An arginine on a helix of the target, a phosphoesterase from the Patescibacteria group, lay where both chains of the starting antibody Fv met it, with a VH tryptophan against it and the VL backbone hydrogen bonded to it. All structures and effects below came from comparing computed models, not from measurement.

Target: MKIAILSDTHDNTPVIVWIIEYLNQQGITTALHAGDVINPGVLFRFRDHYQGHLHFVFGNNDGEQALAERRANEAPNLTCHLQEMRLELEGKKLFMNHYSSISESVAKSGEFDVSIGGHDHEYRVIEYGQSLFINPGNTVTKDKWLPQPADEESGFVVLDLSTMKHERIMPPKELW

Starting Fv: VH: EVQLQQSGAELVRPGALVKLSCKASGFTLTNYSMHWVKQRPEQGLELIGWIIPRSGKAIYDPKFQDKASITADTSSNTAYLQLSSLTSEDTAVYYCARLSLRDGFYWGQGTTLTVSS VL: DIKMTQSPSSMSASLGESVTITCKASRDLYNDLSWYQQKPWKSPKTLIYYTDQLADGVPSRFSGSGSGQDYSLTISSLESDDTATYYCLQELNRRRTFGSGTKLELK

Structure prediction before any mutation:
């Protein structure tokens, strides 16, 4: 079973549209979002167009949390876990919290097979014994206020739970 | 080319059950949400609900929760609308529609249902 | 429950004129609103999605705008082919409520 792991999408609509199309075409039916969705419209795009199930937690910049939770409760393919996710998939125990400082410490504890964080926008995958810590980075490919675009920190992760191997998926060049 | 072919017109009695079909071609049903919309004569459009064909999960407007059942058969690339306990209020044209990220809805040709005693 | 108020219910205009149709929602839609055209005896056709995104094959004389609770469809330089009923649709929640429609006729 392959799952998608993303975070800190910050309302980058062209990249979000591409991610949903990619996941549908690849047949990836579980996606995990570690927070900082920011605009609830990102969740509505997943609700309306994603063929799989999106699990998400809130980040530090998520406004409209009551709306987001209510809309998730009304959708069969969205689950809001509020601040932290604890989930078991294919016999693997998964933890997710927006703050990588928390999720990385959970990975070090060995209690979970996969621990997912975000917040700092820095892509990294680290093994702590038998536990895997993942920060998928962000999906910000352009920044109106910076002279250079976001670079290799932009993308998401596909994890194969049967092998525990991961792959970094970066947006196509035309979306930078 | 994208096509949605809906089943033919139905004339049924009150209290009956009917199942309408919407066969997709030119795309794979499991890549899109499929919607059903009701249009009564001289009235606007009403969403009945929609389905995620890959999972089989359906969502209904509360008005239709006890009236409609939406299903999809991914092997035949076909979506279905079943309506139960039919009354004259169910006389309408029923559209299926594919929702896409880049183009919004693509609509089928519609199926006319007439409920008459 | 999201109530959609579409206006006007009908209108007449001349070839080459510009018209605007409005939809007001009972709450903020976060731009999750679309516009459809339905000609007599035909299924609806998508014009605009996500407030202002023109669907493929739709002429540029159609445009959408708005935010929050207030949204508009503008048809510039009307053509005879534009005789139709126009609907807005809110896509914010699972109910996806349509507006009541605006029947546009050419003089």
């Amino acid at each position: 079973m392959k799952i998608a792991i993303l975070s800190d999408t910050h309302d980058n609509t062209p990249v979000i549209v591409w991610i949903i199309e990619y996941l549908n075409q690849q047949g990836i039916t579980t996606a995990l979002h570690a927070g900082d969705v920011i605009n609830p419209g990102v969740l509505f795009r997943f609700r309306d167009h994603y063929q799989g199930h999106l699990h998400f937690v809130f980040g530090n910049n998520d406004g409209e949390q009551a709306l987001a939770e209510r809309r998730a409760n009304e959708a069969p393919n969205l689950t809001c876990h509020l601040q932290e996710m604890r989930l078991e998939l294919e016999g693997k125990k998964l933890f997710m919290n927006h703050y990588s400082s928390i999720s990385e410490s959970v990975a070090k504890s060995g209690e979970f097979d996969v621990s997912i964080g975000g917040h700092d926008h820095e892509y990294r995958v680290i093994e702590y014994g038998q536990s895997l810590f993942i920060n998928p980075g962000n999906t910000v490919t352009k920044d109106k206020w910076l002279p250079q675009p976001a670079d290799e920190e932009s993308g998401f992760v596909v994890l194969d739970l049967s092998t525990m191997k991961h792959e970094r998926i970066m947006p196509p060049k035309e979306l930078w | 080319e994208v096509q949605l072919q809906q089943s033919g017109a139905e004339l049924v009695r009150p209290g009956a059950l009917v199942k309408l079909s919407c066969k997709a071609s030119g795309f794979t049903l499991t890549n899109y949400s499929m919607h059903w919309v009701k249009q009564r004569p001289e009235q606007g459009l009403e969403l009945i609900g929609w389905i995620i064909p890959r999972s089989g999960k359906a969502i209904y407007d509360p008005k239709f929760q006890d009236k409609a059942s939406i299903t999809a058969d991914t092997s035949s690339n076909t979506a279905y609308l079943q309506l139960s306990s039919l009354t004259s209020e169910d006389t309408a044209v029923y559209y299926c529609a594919r929702l896409s990220l880049r183009d919004g809805f693509y609509w089928g040709q519609g199926t006319t249902l007439t409920v008459s005693s | 429950d999201i109530k959609m108020t579409q206006s006007p219910s009908s209108m007449s205009a001349s070839l080459g004129e510009s018209v605007t149709i409005t939809c007001k929602a009972s709450r903020d839609l976060y731009n999750d609103l679309s516009w459809y055209q339905q000609k007599p005896w035909k299924s609806p056709k998508t014009l605009i999605y996500y407030t202002d995104q023109l669907a493929d094959g739709v002429p540029s004389r159609f445009s959408g705008s708005g935010s929050g609770q207030d949204y508009s469809l503008t048809i510039s330089s009307l053509e005879s082919d534009d005789t139709a009923t126009y609907y807005c649709l809110q896509e914010l929640n699972r109910r996806r409520t349509f507006g009541s429609g605006t029947k546009l006729e050419l003089k």

That arginine was R47. Numbering ran sequentially along each chain, with antibody residues marked VH or VL and target residues left unprefixed. Each round mutated the parent sequence, the best design up to that point.

Round 1 tested VH S33N/S100T, and the predicted interaction with the target suffered. VH S33, in CDR-H1, had hydrogen bonded to the D48 backbone, while VH S100, in CDR-H3, only grazed H49. The variant could not be placed reliably, so the cause stayed unclear. Both mutations were dropped.

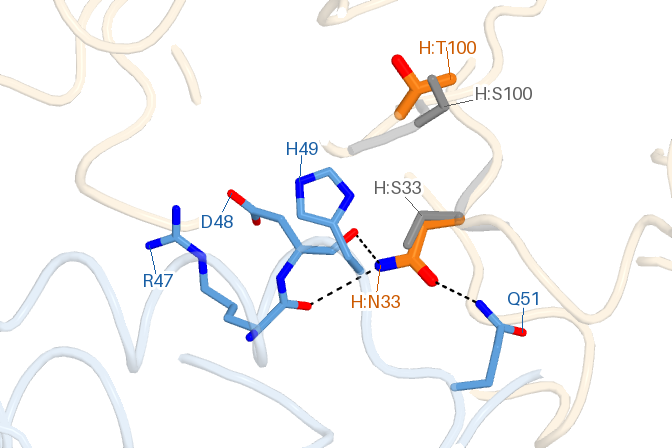
VH S33N/S100T near R47, D48, H49 and Q51, with old side chains gray, new ones orange and target residues blue. Each close-up shows one of several predicted models, with close polar atoms joined by dashes; the text goes by what most predictions agree on, which may be fewer bonds.

Round 2 introduced VH P53T in CDR-H2. Per the model, binding moved upward. The proline had hardly reached Q51, whereas threonine hydrogen bonded to it through both backbone and side chain, probably because it supplied the amide hydrogen and hydroxyl that proline lacks. VH S33 also gained a hydrogen bond to Q51, and VH N31 engaged N24. This became the parent sequence.

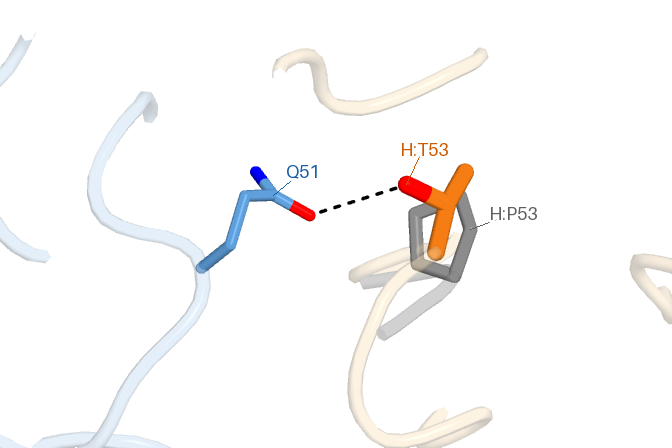
VH P53T beside target Q51.

Round 3 paired VH Y32V with VL Y50E, and predicted binding was far weaker. VH Y32 had only brushed Q51, while VL Y50, in CDR-L2, had rested against R45. Glutamate might have seemed a natural partner for that arginine, but no trustworthy complex emerged to explain the loss. The pair was discarded.

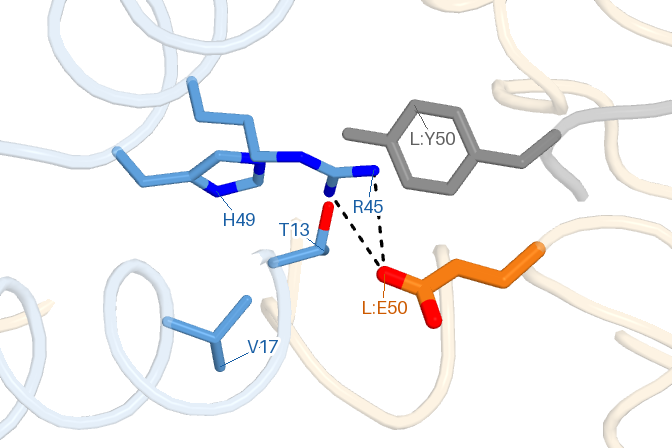
VL Y50E with target T13, V17, R45 and H49.

Round 4 combined VH N31L with VL L92Q, and the modelled interface bound better. In CDR-H1, leucine gave up a backbone hydrogen bond to N24 and lay against N24 and Q25. In CDR-L3, glutamine preserved the F44 packing and the backbone bond to R47 while adding a hydrogen bond to R71, suggesting that a polar tip suited this spot.

Elsewhere, VL Y30 gained packing with P40 and F44, and hydrogen bonds from VH K57 and VL R94 to the target backbone were lost. Neither mutation could be credited alone, and both were carried forward.

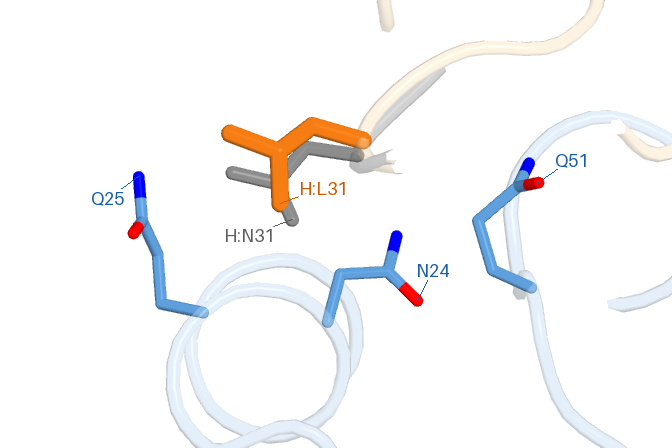
VH N31L with target N24, Q25 and Q51.

Round 5 made VL E91G/R94H, and the computed interaction benefited. Glycine kept the backbone bond to R47 and removed a carboxylate close to D48, plausibly easing repulsion. Histidine settled against E74, which the arginine had scarcely reached. Either could have helped, despite the loss of a salt bridge from VL D32 to R47. Both joined the parent sequence.

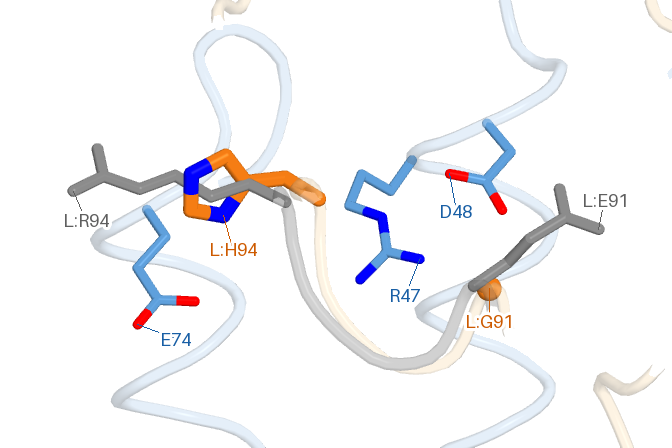
VL E91G/R94H with target R47, D48 and E74.

Round 6 tried VL Q92E. Relative to the parent sequence, modelled binding moved neither up nor down. The hydrogen bond to R71 became a salt bridge with added packing, and the F44 and R47 contacts held. The cost of stripping water from a charge may have offset the attraction. Glutamine stayed.

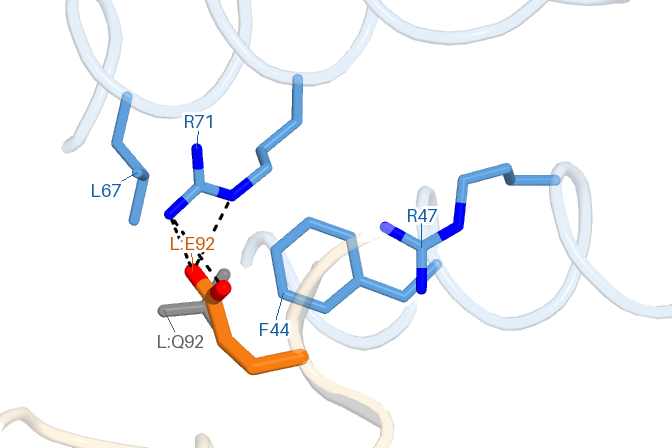
VL Q92E among target F44, R47, L67 and R71.

Round 7 reversed a CDR-H2 charge with VH K57E, and predicted binding was about the same. Glutamate still leaned on P76 but lost lysine's hydrogen bond to its backbone, implying that this bond contributed little. The parent sequence stood.

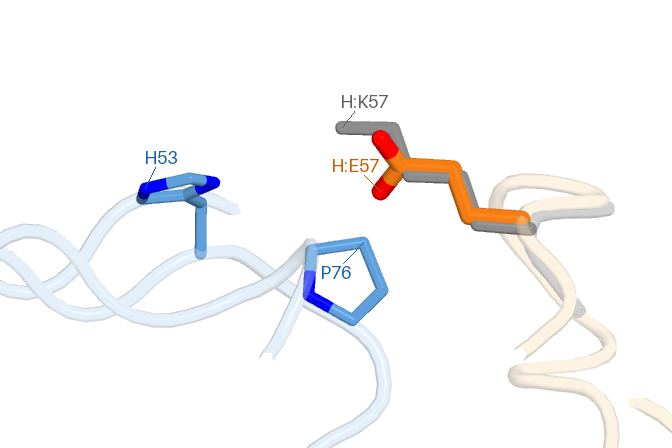
VH K57E near target H53 and P76.

Round 8 paired VH S100V with VL Y50A, and the interface was predicted to bind worse. Valine, like serine, only skimmed H49, whereas alanine gave up the tyrosine's packing against R45 and held no stable target contact. Losing the ring seemed the likelier cause, although it was not isolated. Neither mutation was kept.

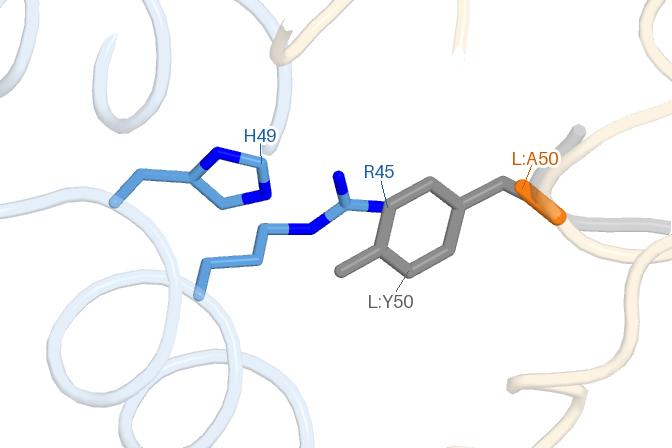
VL Y50A with target R45 and H49.

Round 9 combined VH I52L with VL N93E, and the modelled interaction was essentially unaffected. Leucine kept the contact with N77 but lost that with Q51. Glutamate stayed against R71 and added a salt bridge to it. With other contacts shifting too, gains and losses may have cancelled, or all may have been minor. The parent sequence was retained.

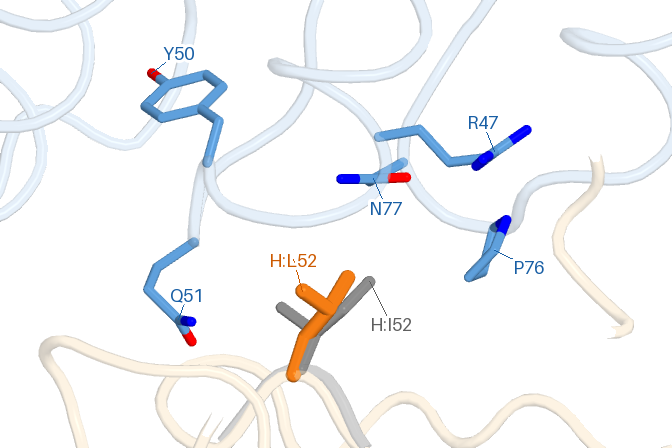
VH I52L with target R47, Y50, Q51, P76 and N77.

Round 10 tested VH I52L with VL R96S. Per the model, binding stayed roughly level. Leucine again touched only N77. Serine removed the salt bridge from VL R96 to D48, but also a positive charge near R47, so the arginine's attraction and repulsion may have been nearly balanced. The pair was not adopted.

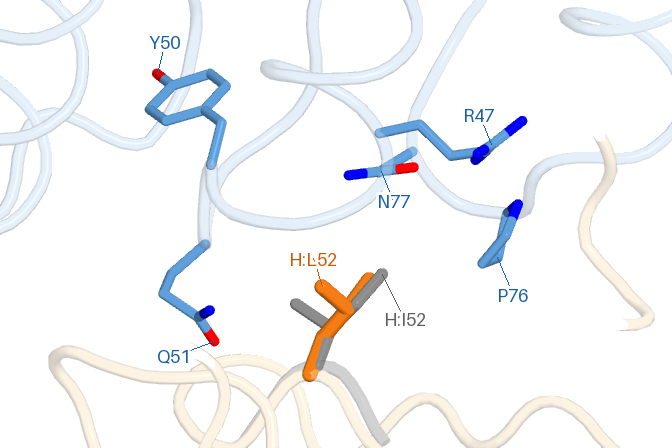
VH I52L amid target R47, Y50, Q51, P76 and N77.

Round 11 made VL Y50D/N93Y, and computed binding was weaker. Aspartate replaced the packing on R45 with a salt bridge, and the new tyrosine lay against R71 as asparagine had. VL Y30 shifted from F44 and L67 to N39, and VL Q92 lost its bond to R71. This disturbance, or the missing ring at R45, may have outweighed the new charge pair. Both mutations were dropped.

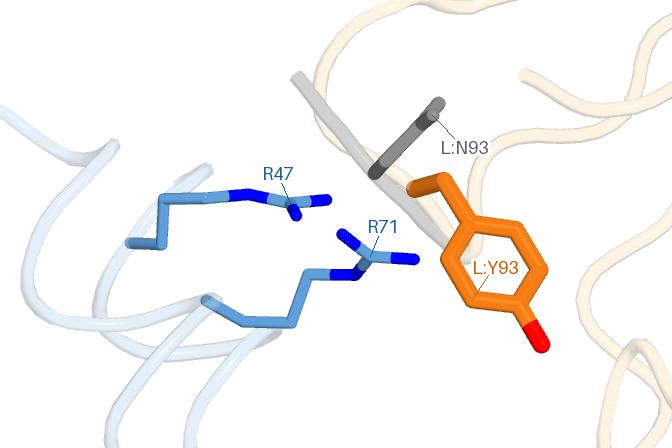
VL N93Y near target R47 and R71.

Round 12 tried VL Y50Q alone, and the modelled interface bound about as well as before. A hydrogen bond to R45 replaced the aromatic packing, suggesting that a long, neutral polar side chain could stand in for the ring. Tyrosine remained in the parent sequence.

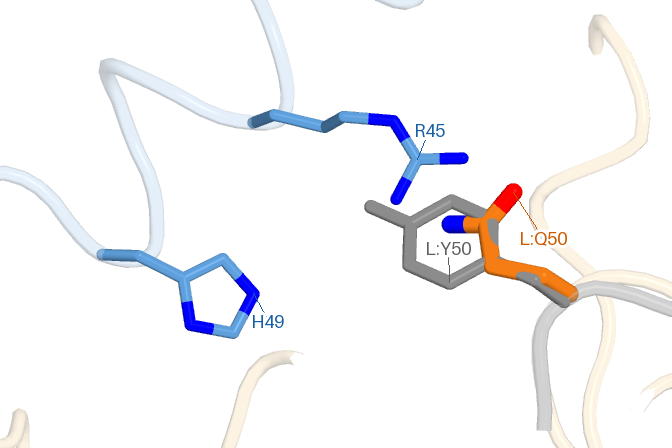
VL Y50Q beside target R45 and H49.

Round 13 introduced VL G91D/N93D, and the predicted interaction suffered. VL D91 kept the backbone bond to R47, and VL D93 still lay against R71, without a salt bridge. These contacts did not explain the decline, though added negative charge near D48 and E74 was a possible cause. The pair was rejected.

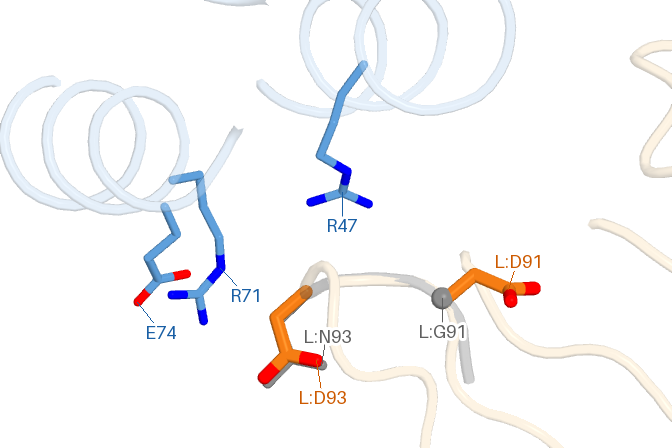
VL G91D/N93D with target R47, R71 and E74.

Round 14 paired VH L31E with VL Y50I, and modelled binding moved downward. Glutamate touched Q25 where leucine had touched N24, and isoleucine scarcely reached R45. Either loss of packing could have been responsible, and the parent sequence was unchanged.

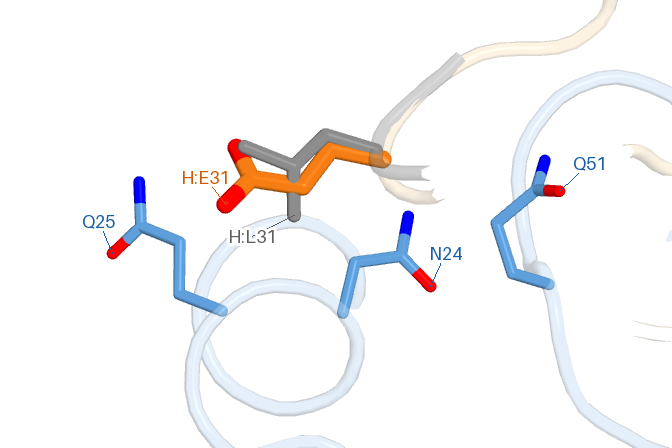
VH L31E with target N24, Q25 and Q51.

Round 15 tested VH R54H/R102Y, and predicted binding was weaker. Histidine preserved the Q51 contacts and added packing against T29. In CDR-H3, tyrosine still lay on V17 and E21, but the salt bridge to E21 became a hydrogen bond. That lost charge pairing was a plausible cause, though untested alone. Both arginines stayed.

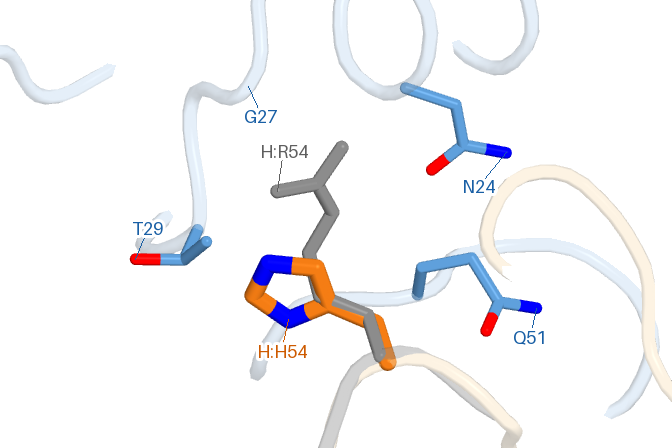
VH R54H with target N24, G27, T29 and Q51.

The best design was the one from round 5, carrying VH N31L/P53T and VL E91G/L92Q/R94H. It was predicted to bind far better than the starting Fv, with a confidently modelled interface.

Final Fv: VH: EVQLQQSGAELVRPGALVKLSCKASGFTLTLYSMHWVKQRPEQGLELIGWIITRSGKAIYDPKFQDKASITADTSSNTAYLQLSSLTSEDTAVYYCARLSLRDGFYWGQGTTLTVSS VL: DIKMTQSPSSMSASLGESVTITCKASRDLYNDLSWYQQKPWKSPKTLIYYTDQLADGVPSRFSGSGSGQDYSLTISSLESDDTATYYCLQGQNHRRTFGSGTKLELK

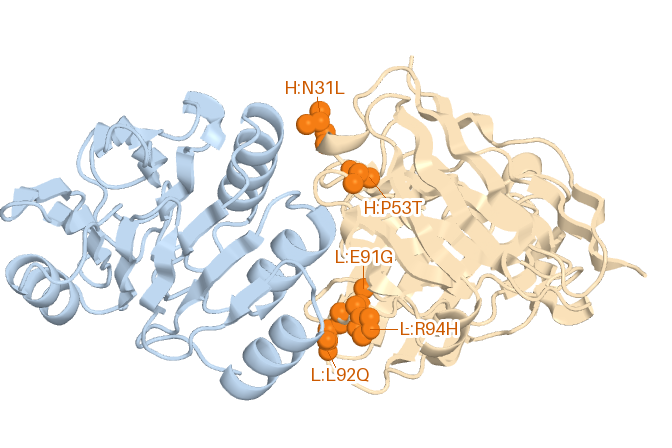
The final complex, with the target pale blue, the Fv pale orange and side chains that differed from the start as orange spheres.

Overall, the predictions favored hydrogen bonds to Q51 from threonine at VH 53, the only gain traced to a single mutation, alongside the backbone of VH R54. Around R47 and D48, the favored design kept a small hydroxyl at VH S33, an aromatic ring at VH W50 and backbone bonds from VL 91 and 92. Leucine at VH 31 with glutamine at VL 92, and glycine at VL 91 with histidine at VL 94, were favored as pairs.

Hydrophobic contact came from VH L99 and L101 around H49 and from VL Y30 on P40, F44 and L67, none of which was varied. The models also appeared to prefer a positive VH 102 opposite E21, and tyrosine or glutamine at VL 50 against R45. On the evidence of paired mutations only, the main things to avoid were acidic or aliphatic side chains at VL 50, an acid at VL 91, and tyrosine or aspartate at VL 93. No variant that added a salt bridge to R45 or R71 improved predicted binding.